The target is an SRPBCC family protein.

Target sequence: MPGQAALRPGEHPHPRSGLLRLTSGRGPLTRTPTGEGGMTGYDLIDEAVLDAPPDVVWDALLAEFRGGAQWWVPANTFAATSGSPDEVGGEVKVTVHTKGVDKGGPKLRFTSRTTAVETGRRLSVEYVEGVFRGPSDFLLEPLDGGRRTRLGMHFRGRPHGWLKVLAKVADIGAEHSKATSAAFTALNGVLAAREKEAAR

Starting nanobody, numbered sequentially along the chain: QVQLQESGGGLVQAGGSLRLSCAASGSSQDPDAMGWYRQAPGKQREFVAISLTTKTLYAGSVKGRFTISRDNAKNTVYLQMNSLEPEDTAVYYCNVDVEDKEYWGQGTQVTVSA

Predicted complex (target, then binder):
């Protein structure tokens, strides 16, 4: 989640792709976990440009973490279990449905704890229980005068417990990026549909 | 709180068989994963076998000799160990994940004599 949405003092004011540059010219900065389940975590950046302002995207993100199941299904469901997702110390239980929410197959369960909040811009979390440890960040960069948003996820989770075993025979990182990209695409569709309904 | 009840260890001659059991109780949720790790004297704990809902995985050193199975009605995992060799001698630990919590058994000694 590197980069900045705002100019530093003394820098020229030219518009740039916000706080986090996630797409152009970047390969993974990360080491793929070894067959031993890795002592190092992933370092994956996935992003999308959404046709909605950052405050709208922010609210949709929090609603999903509170259990909305609107756009991150079928891959992920969430439950806020302590405090609020946008408060430091808030916890969210995450379930990754490897075959989809209505199917069988293994479930990856873990808990994120919020470590920093910049409302409408950055949500930082740390995985504290379950099959992942390590940090992740969500970044929202305003684009086009705030009419659109670059939403990014910087995933630095590392497998814990039995997931270390599965990681030896499955590319968990690739599956994470595939699911995250699909979710961000779905979010844009949901927001577009809501815009049409509100315009009626 | 989840409790684990392990059984089935002991002393066996090389070439013999043993069946380990581990029953999980105290949870209203089915385990997401149940499996076995082992630790030989002076060595690090190593993975043996795991049952994920519709998938099983084995360490290469035991594949073909050990079979993991699971009775979901009893929340019990079994490890059938055939063709045992002296190098299979270790303390075997049941490992269970329920929700986002991990639980370990107390360990069961398996000793394979030449």
């Amino acid at each position: 989640m590197p980069g900045q949405a705002a100019l530093r003092p003394g820098e020229h004011p030219h518009p740039r792709s916000g706080l986090l540059r996630l797409t152009s010219g970047r390969g993974p900065l990360t080491r793929t976990p070894t067959g031993e389940g890795g002592m190092t975590g992933y370092d994956l950046i996935d992003e999308a440009v959404l046709d909605a302002p950052p405050d709208v995207v922010w609210d949709a993100l929090l609603a999903e973490f509170r259990g909305g199941a609107q756009w991150w299904v079928p891959a992920n469901t969430f439950a806020a279990t302590s405090g609020s997702p946008d408060e430091v110390g808030g916890e969210v239980k995450v379930t990754v449905h490897t075959k989809g929410v209505d199917k069988g197959g293994p479930k990856l369960r873990f808990t994120s704890r919020t470590t920093a909040v910049e409302t409408g811009r950055r949500l930082s979390v740390e995985y504290v229980e379950g099959v992942f440890r390590g940090p992740s960040d969500f970044l929202l960069e305003p684009l086009d005068g705030g009419r659109r948003t670059r939403l990014g996820m910087h995933f630095r989770g590392r497998p814990h417990g039995w997931l270390k075993v599965l990681a030896k025979v499955a590319d968990i990182g690739a599956e994470h990026s595939k699911a995250t990209s699909a979710a961000f695409t779905a979010l844009n569709g949901v927001l577009a549909a809501r815009e049409k309904e509100a315009a009626r | 709180q989840v409790q684990l009840q392990e059984s089935g260890g002991g002393l066996v001659q090389a070439g013999g068989s043993l069946r380990l059991s581990c029953a999980a109780s105290g949870s209203s949720q089915d385990p997401d994963a149940m499996g076995w790790y082992r630790q030989a004297p002076g060595k690090q704990r190593e993975f043996v076998a795991i049952s994920l809902t519709t998938k099983t995985l084995y360490a290469g050193s035991v594949k073909g000799r050990f079979t993991i199975s699971r009775d979901n009605a009893k929340n019990t995992v079994y490890l059938q160990m055939n063709s045992l060799e002296p190098e299979d001698t270790a303390v075997y630990y049941c490992n269970v994940d329920v929700e986002d919590k991990e639980y370990w058994g107390q360990g069961t000694q398996v000793t394979v004599s030449a």

None of these binders has been made or tested, so every structure and binding effect is a prediction.

## Candidate 1

What happens when the binder takes L to H at framework position 57 and D to L at position 97 in CDR3?

Result: The candidate is predicted to bind much more weakly. In the starting design, L57 rests against target V165 and L166, while D97 touches target W162 and hydrogen bonds to it. The substitutions put a polar ring by a hydrophobic patch and remove a hydrogen-bonding group. Either could be responsible, and the model finds no reliable pose from which to judge.

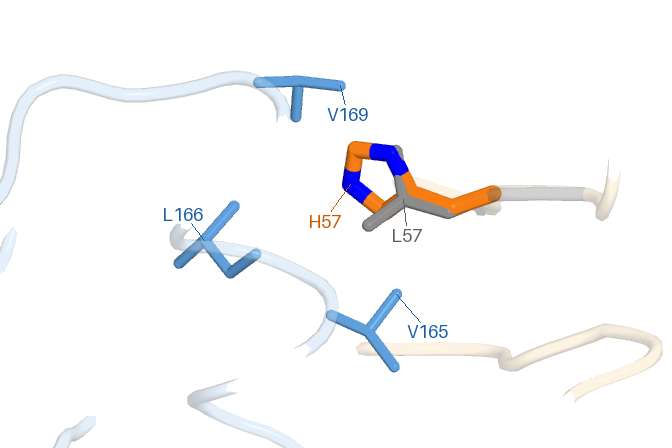
L to H at binder position 57, overlaid on the earlier pose, with the old side chain gray, the new one orange and target V165, L166 and V169 blue. The close-ups each come from a single predicted structure, whose polar contacts are dashed; the text counts only contacts that most of the models share.

## Candidate 2

How does the starting design respond to T to S at position 54 in CDR2, with K to Q at position 101 in CDR3?

Result: The pair is computed to be strongly unfavorable. Binder T54 only grazes target G105 and P106, whereas K101 forms a salt bridge with target E129. Losing that charge is a plausible cause, but the substitutions come together and the candidate cannot be placed with confidence.

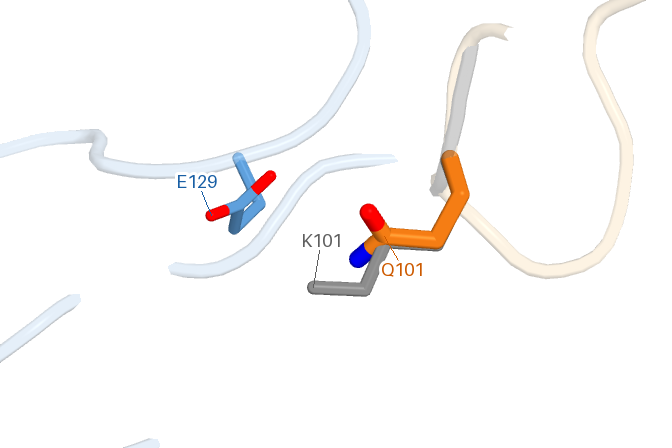
K to Q at binder position 101, overlaid on the earlier pose beside target E129.

## Candidate 3

What does K to R at binder position 101 do alone?

Result: By the model, binding becomes far less likely. Arginine keeps the positive charge that pairs with target E129, yet no dependable pose emerges. The contacts do not explain so large a loss.

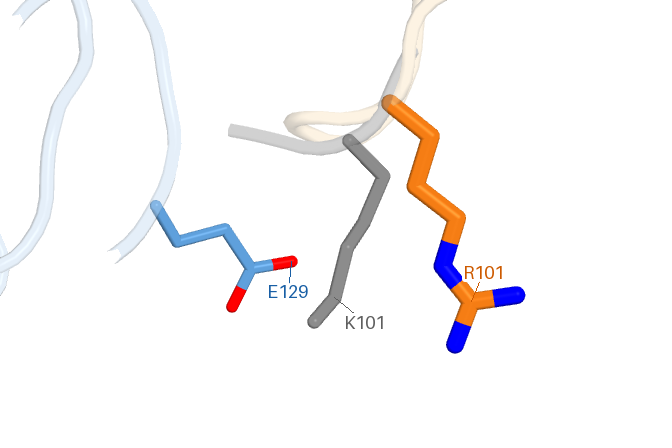
K to R at binder position 101, with target E129.

## Candidate 4

In the binder's CDR1, what follows from D to S at position 32 and A to G at position 33?

Result: The modelled interface deteriorates sharply. Binder D32 lies against target R109 and forms a salt bridge with it, and A33 touches target W162. Serine lacks the charge and glycine lacks the methyl group, so both contacts may suffer, although the new pose is too uncertain to show this.

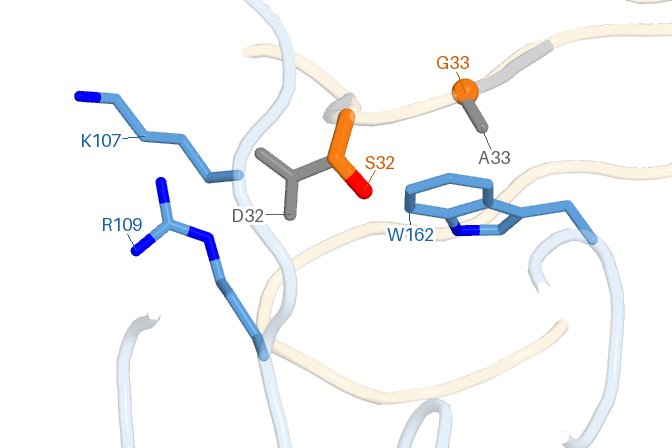
D to S at binder position 32 and A to G at 33, overlaid on the earlier pose with target K107, R109 and W162.

## Candidate 5

How does K to N at binder position 101 compare with the starting design?

Result: Predicted binding is much weaker. Asparagine is short and neutral and cannot form lysine's salt bridge with target E129. That loss may contribute, but the failure of arginine in the same background suggests that charge is not the whole explanation. The model settles on no clear pose.

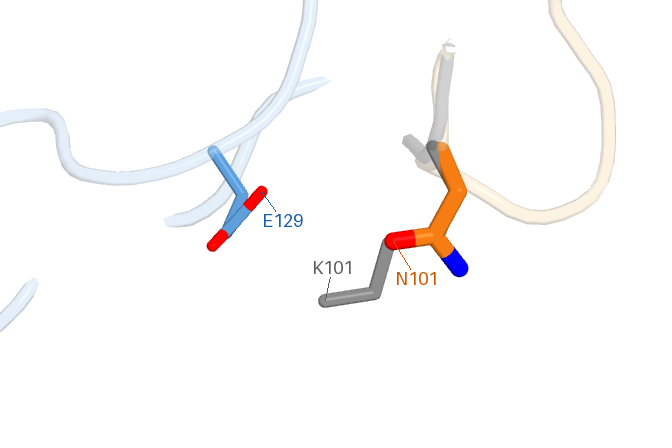
K to N at binder position 101, overlaid on the earlier pose near target E129.

## Candidate 6

What is the effect of T to D at position 54 in the binder's CDR2?

Result: This candidate is predicted to bind more tightly and becomes the best design so far. Where threonine only brushes target G105 and P106, aspartate forms a salt bridge with target K99. Giving a nearly idle position a partner probably accounts for the gain, though other contacts might serve too. D54 is carried forward.

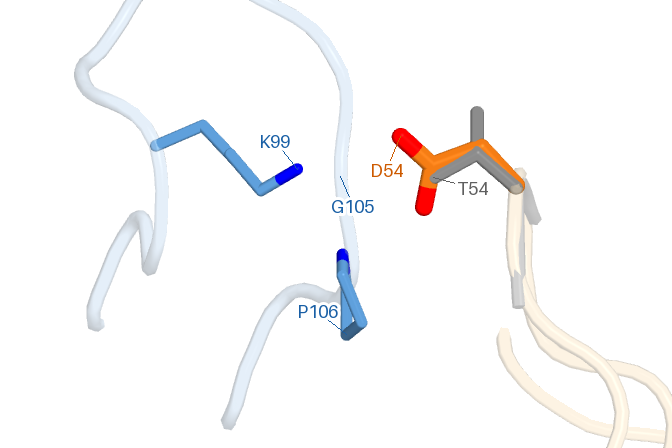
T to D at binder position 54, with target K99, G105 and P106.

## Candidate 7

With D54 in place, what comes of L to Q at binder position 52 in CDR2 and D to F at position 97?

Result: The combination is computed to be highly unfavorable. Binder Q52 still touches target P106 and W162, as leucine does. D97 now simply rests against target W162, and F97 keeps that contact while adding target G130 and G161. Elsewhere, binder T53 loses its hydrogen bond to the backbone of target G105. The bulky ring may shift the binder, or glutamine may suit its nonpolar neighbors poorly. Added contacts need not mean a better interface.

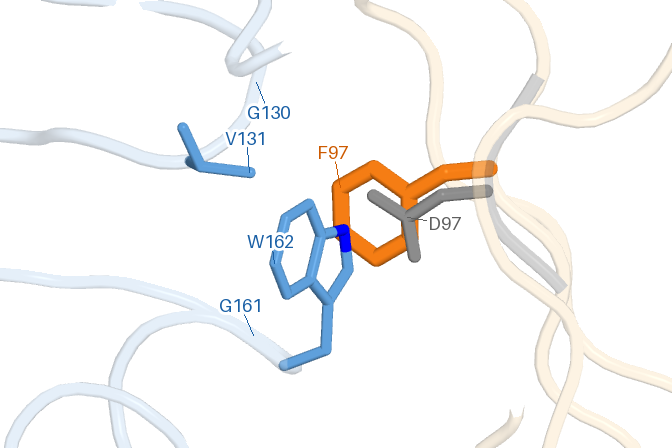
D to F at binder position 97, with target G130, V131, G161 and W162.

## Candidate 8

What if the binder's CDR3 takes both D to L at position 97 and D to S at position 100?

Result: The model makes this candidate much less likely to bind. In the best design so far, D97 touches target W162. Binder D100 lies against target R109 and F110, hydrogen bonds to target T111, and shares a backbone hydrogen bond with target G130. Without a trustworthy new pose, the cause stays open. Leucine at 97 also appears in candidate 1, which makes it a suspect, but neither candidate isolates it.

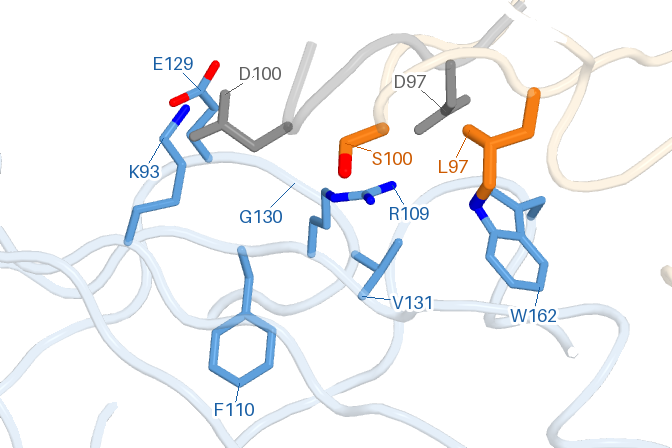
D to S at binder position 100 and D to L at 97, with target residues including R109, F110, G130 and W162.

## Candidate 9

How does the binder fare with D to S at position 32 and, in CDR3, E to Q at position 99?

Result: It is expected to bind far more weakly. S32 gives up the salt bridge with target R109 and only skims that residue and target W162. Binder Q99 loses glutamate's salt bridge with target K93 and finds no lasting partner. Removing acids that face basic target residues is the likely cause, though their shares cannot be separated.

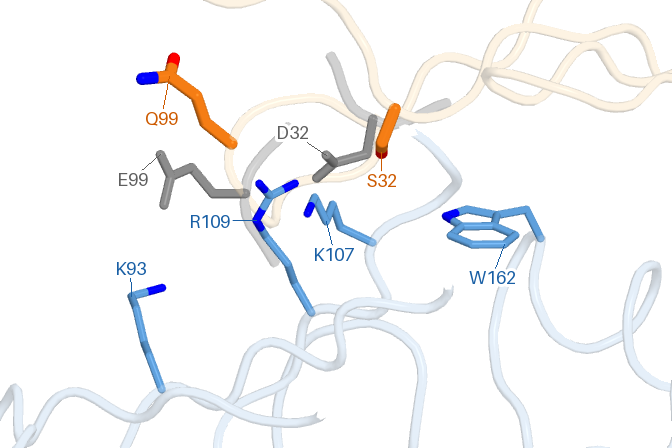
D to S at binder position 32 and E to Q at 99, with target K93, K107, R109 and W162.

## Candidate 10

What does D to P at binder position 32 do by itself?

Result: The substitution is computed to be very unfavorable. Proline cannot replace aspartate's salt bridge with target R109, and it also restricts the CDR1 backbone. Either effect could explain why the model no longer places the binder reliably.

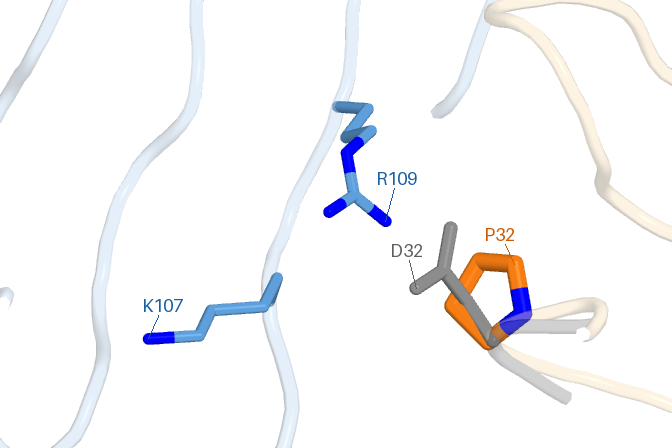
D to P at binder position 32, with target K107 and R109.

## Candidate 11

What about D to G at binder position 32?

Result: Binding is predicted to be much weaker than for the best design so far. No convincing pose is found here either. Since flexible glycine and rigid proline both fare badly, the simplest inference is that both lack the acidic side chain that pairs with target R109.

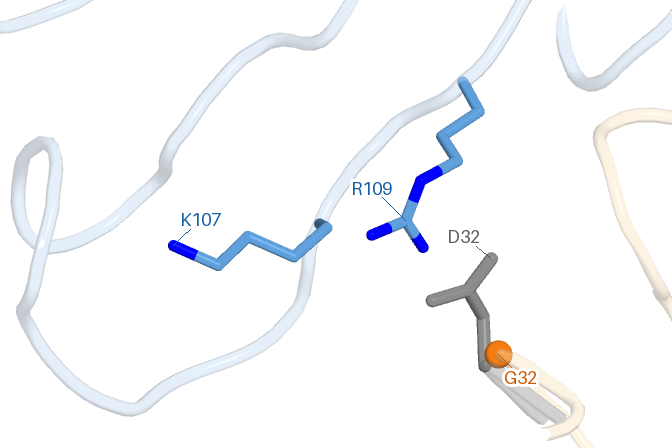
D to G at binder position 32, with target K107 and R109.

## Candidate 12

What happens with D to I at binder position 54 and D to S at position 97?

Result: Predicted binding is about the same, and neither substitution is kept. I54 trades the salt bridge with target K99 for contact with target G105, while the smaller S97 scarcely reaches target W162. The new packing may offset the losses. In this combination, at least, neither aspartate appears essential.

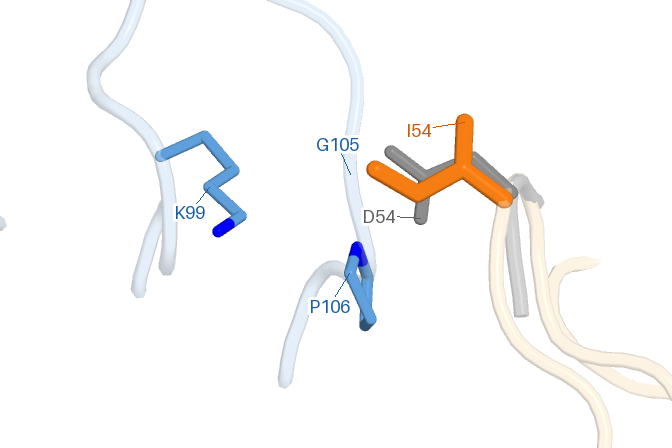
D to I at binder position 54, with target K99, G105 and P106.

## Candidate 13

How do K to R at position 55 in CDR2 and D to A at position 100 affect the binder?

Result: The modelled interface improves, and both substitutions join D54 in the best design so far. Binder K55 hardly reaches target L166, whereas R55 lies against it. A100 gives up contact with target F110 and the hydrogen bond to target T111, but still touches target R109 and keeps the backbone hydrogen bond with target G130, which needs no polar side chain. Binder D54 also gains contact with target P106. Arginine's broader surface may pack better, and alanine may cost less to bury than a charged aspartate, but neither can be credited alone.

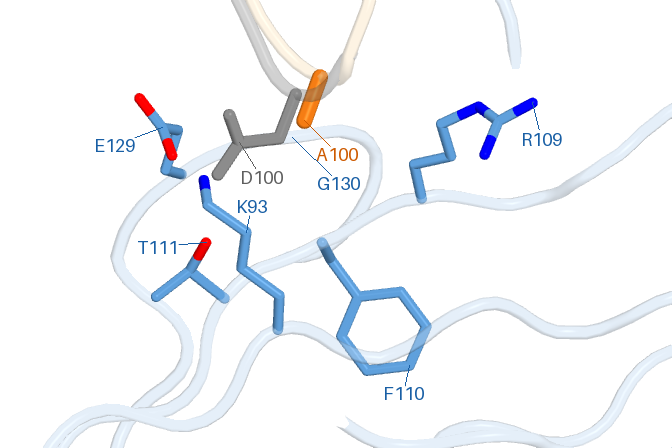
D to A at binder position 100, with target residues including R109, F110, T111 and G130.

## Candidate 14

From this design, what follows from R to L at binder position 55 and K to R at position 101?

Result: The pair is computed to be roughly neutral and is not carried forward. L55 touches target P106 instead of L166, and R101 preserves the salt bridge with target E129. The CDR2 contacts shuffle: target P106 gains binder L52 and loses D54, the hydrogen bond to the target G105 backbone passes from binder T53 to D54, and T53 meets target G104. These exchanges seem to balance. Arginine at 101 is tolerated here, unlike in candidate 3, so its effect apparently depends on the surrounding sequence.

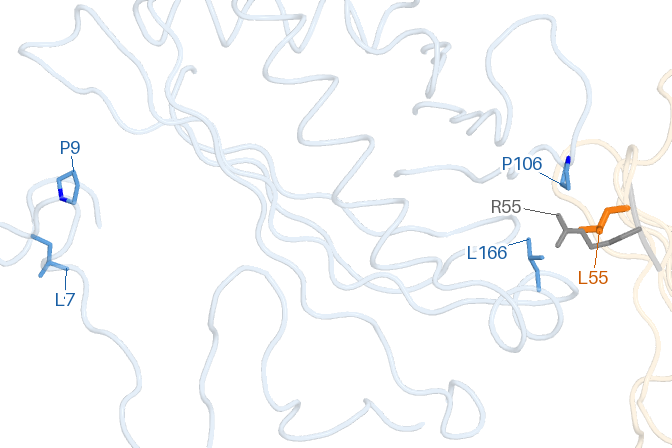
R to L at binder position 55, with target L7, P9, P106 and L166.

## Candidate 15

What is the effect of I to D at position 50 in the binder's CDR2?

Result: The candidate is far less likely to bind, by the model, and is set aside. Binder I50 sits against the large aromatic side chain of target W162. Aspartate probably removes hydrophobic packing and puts a charge where water cannot easily reach it, though no firm pose is available to confirm this.

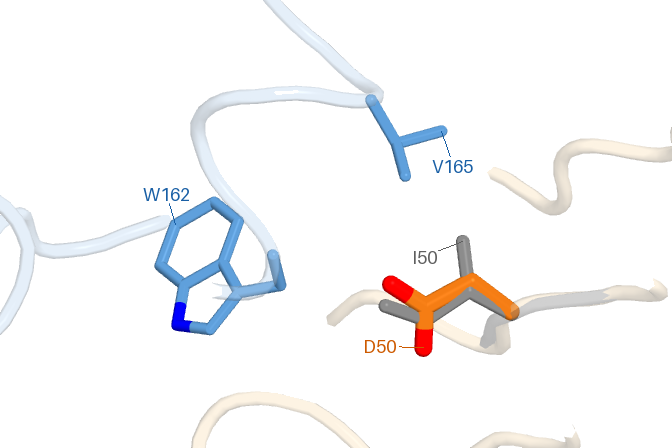
I to D at binder position 50, overlaid on the earlier pose with target W162 and V165.

## What the predictions favor

The best design overall is candidate 13, which carries T to D at position 54, K to R at position 55 and D to A at position 100. It is predicted to bind much more tightly than the starting design, and its interface is modelled with confidence.

Final sequence: QVQLQESGGGLVQAGGSLRLSCAASGSSQDPDAMGWYRQAPGKQREFVAISLTDRTLYAGSVKGRFTISRDNAKNTVYLQMNSLEPEDTAVYYCNVDVEAKEYWGQGTQVTVSA

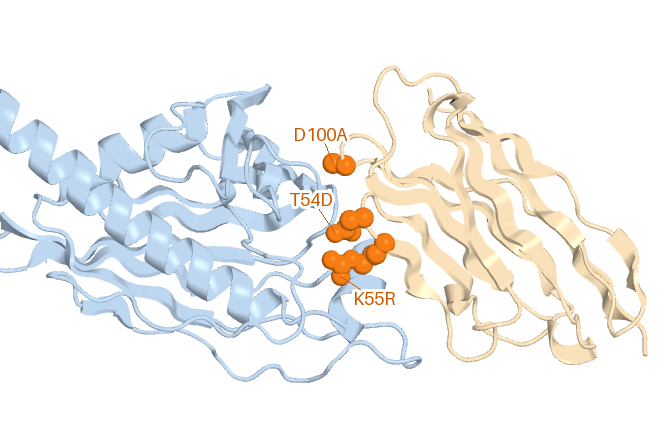
The whole final complex, with the target pale blue, the binder pale orange and the side chains that differ from the start as orange spheres.

The predictions favor a largely nonpolar binder surface over the target's helical residues W162, V165, L166 and V169. Binder A33, I50 and L52 meet W162, while F47 and L57 cover V165, and L57 extends to L166 and V169. Around this patch, they favor an acid at binder position 32 facing target R109 and a base at 101 facing target E129, with lysine the safer choice. Hydrogen bonds from binder T53 and A100 hold the target backbone at G105 and G130.

Binder positions 54 and 55 allow more variety. Aspartate at 54 is favored over threonine, although its final contact is with target P106, so the K99 salt bridge may be dispensable. Arginine at 55 is favored together with a small alanine at 100. Isoleucine at 54 and leucine at 55 are each tolerated in the pairs tried.

The predictions argue against removing the acid at binder position 32, putting an acid at 50, or using a neutral amide at 101. Large hydrophobic side chains at 97 also look risky, though they appear only alongside other substitutions.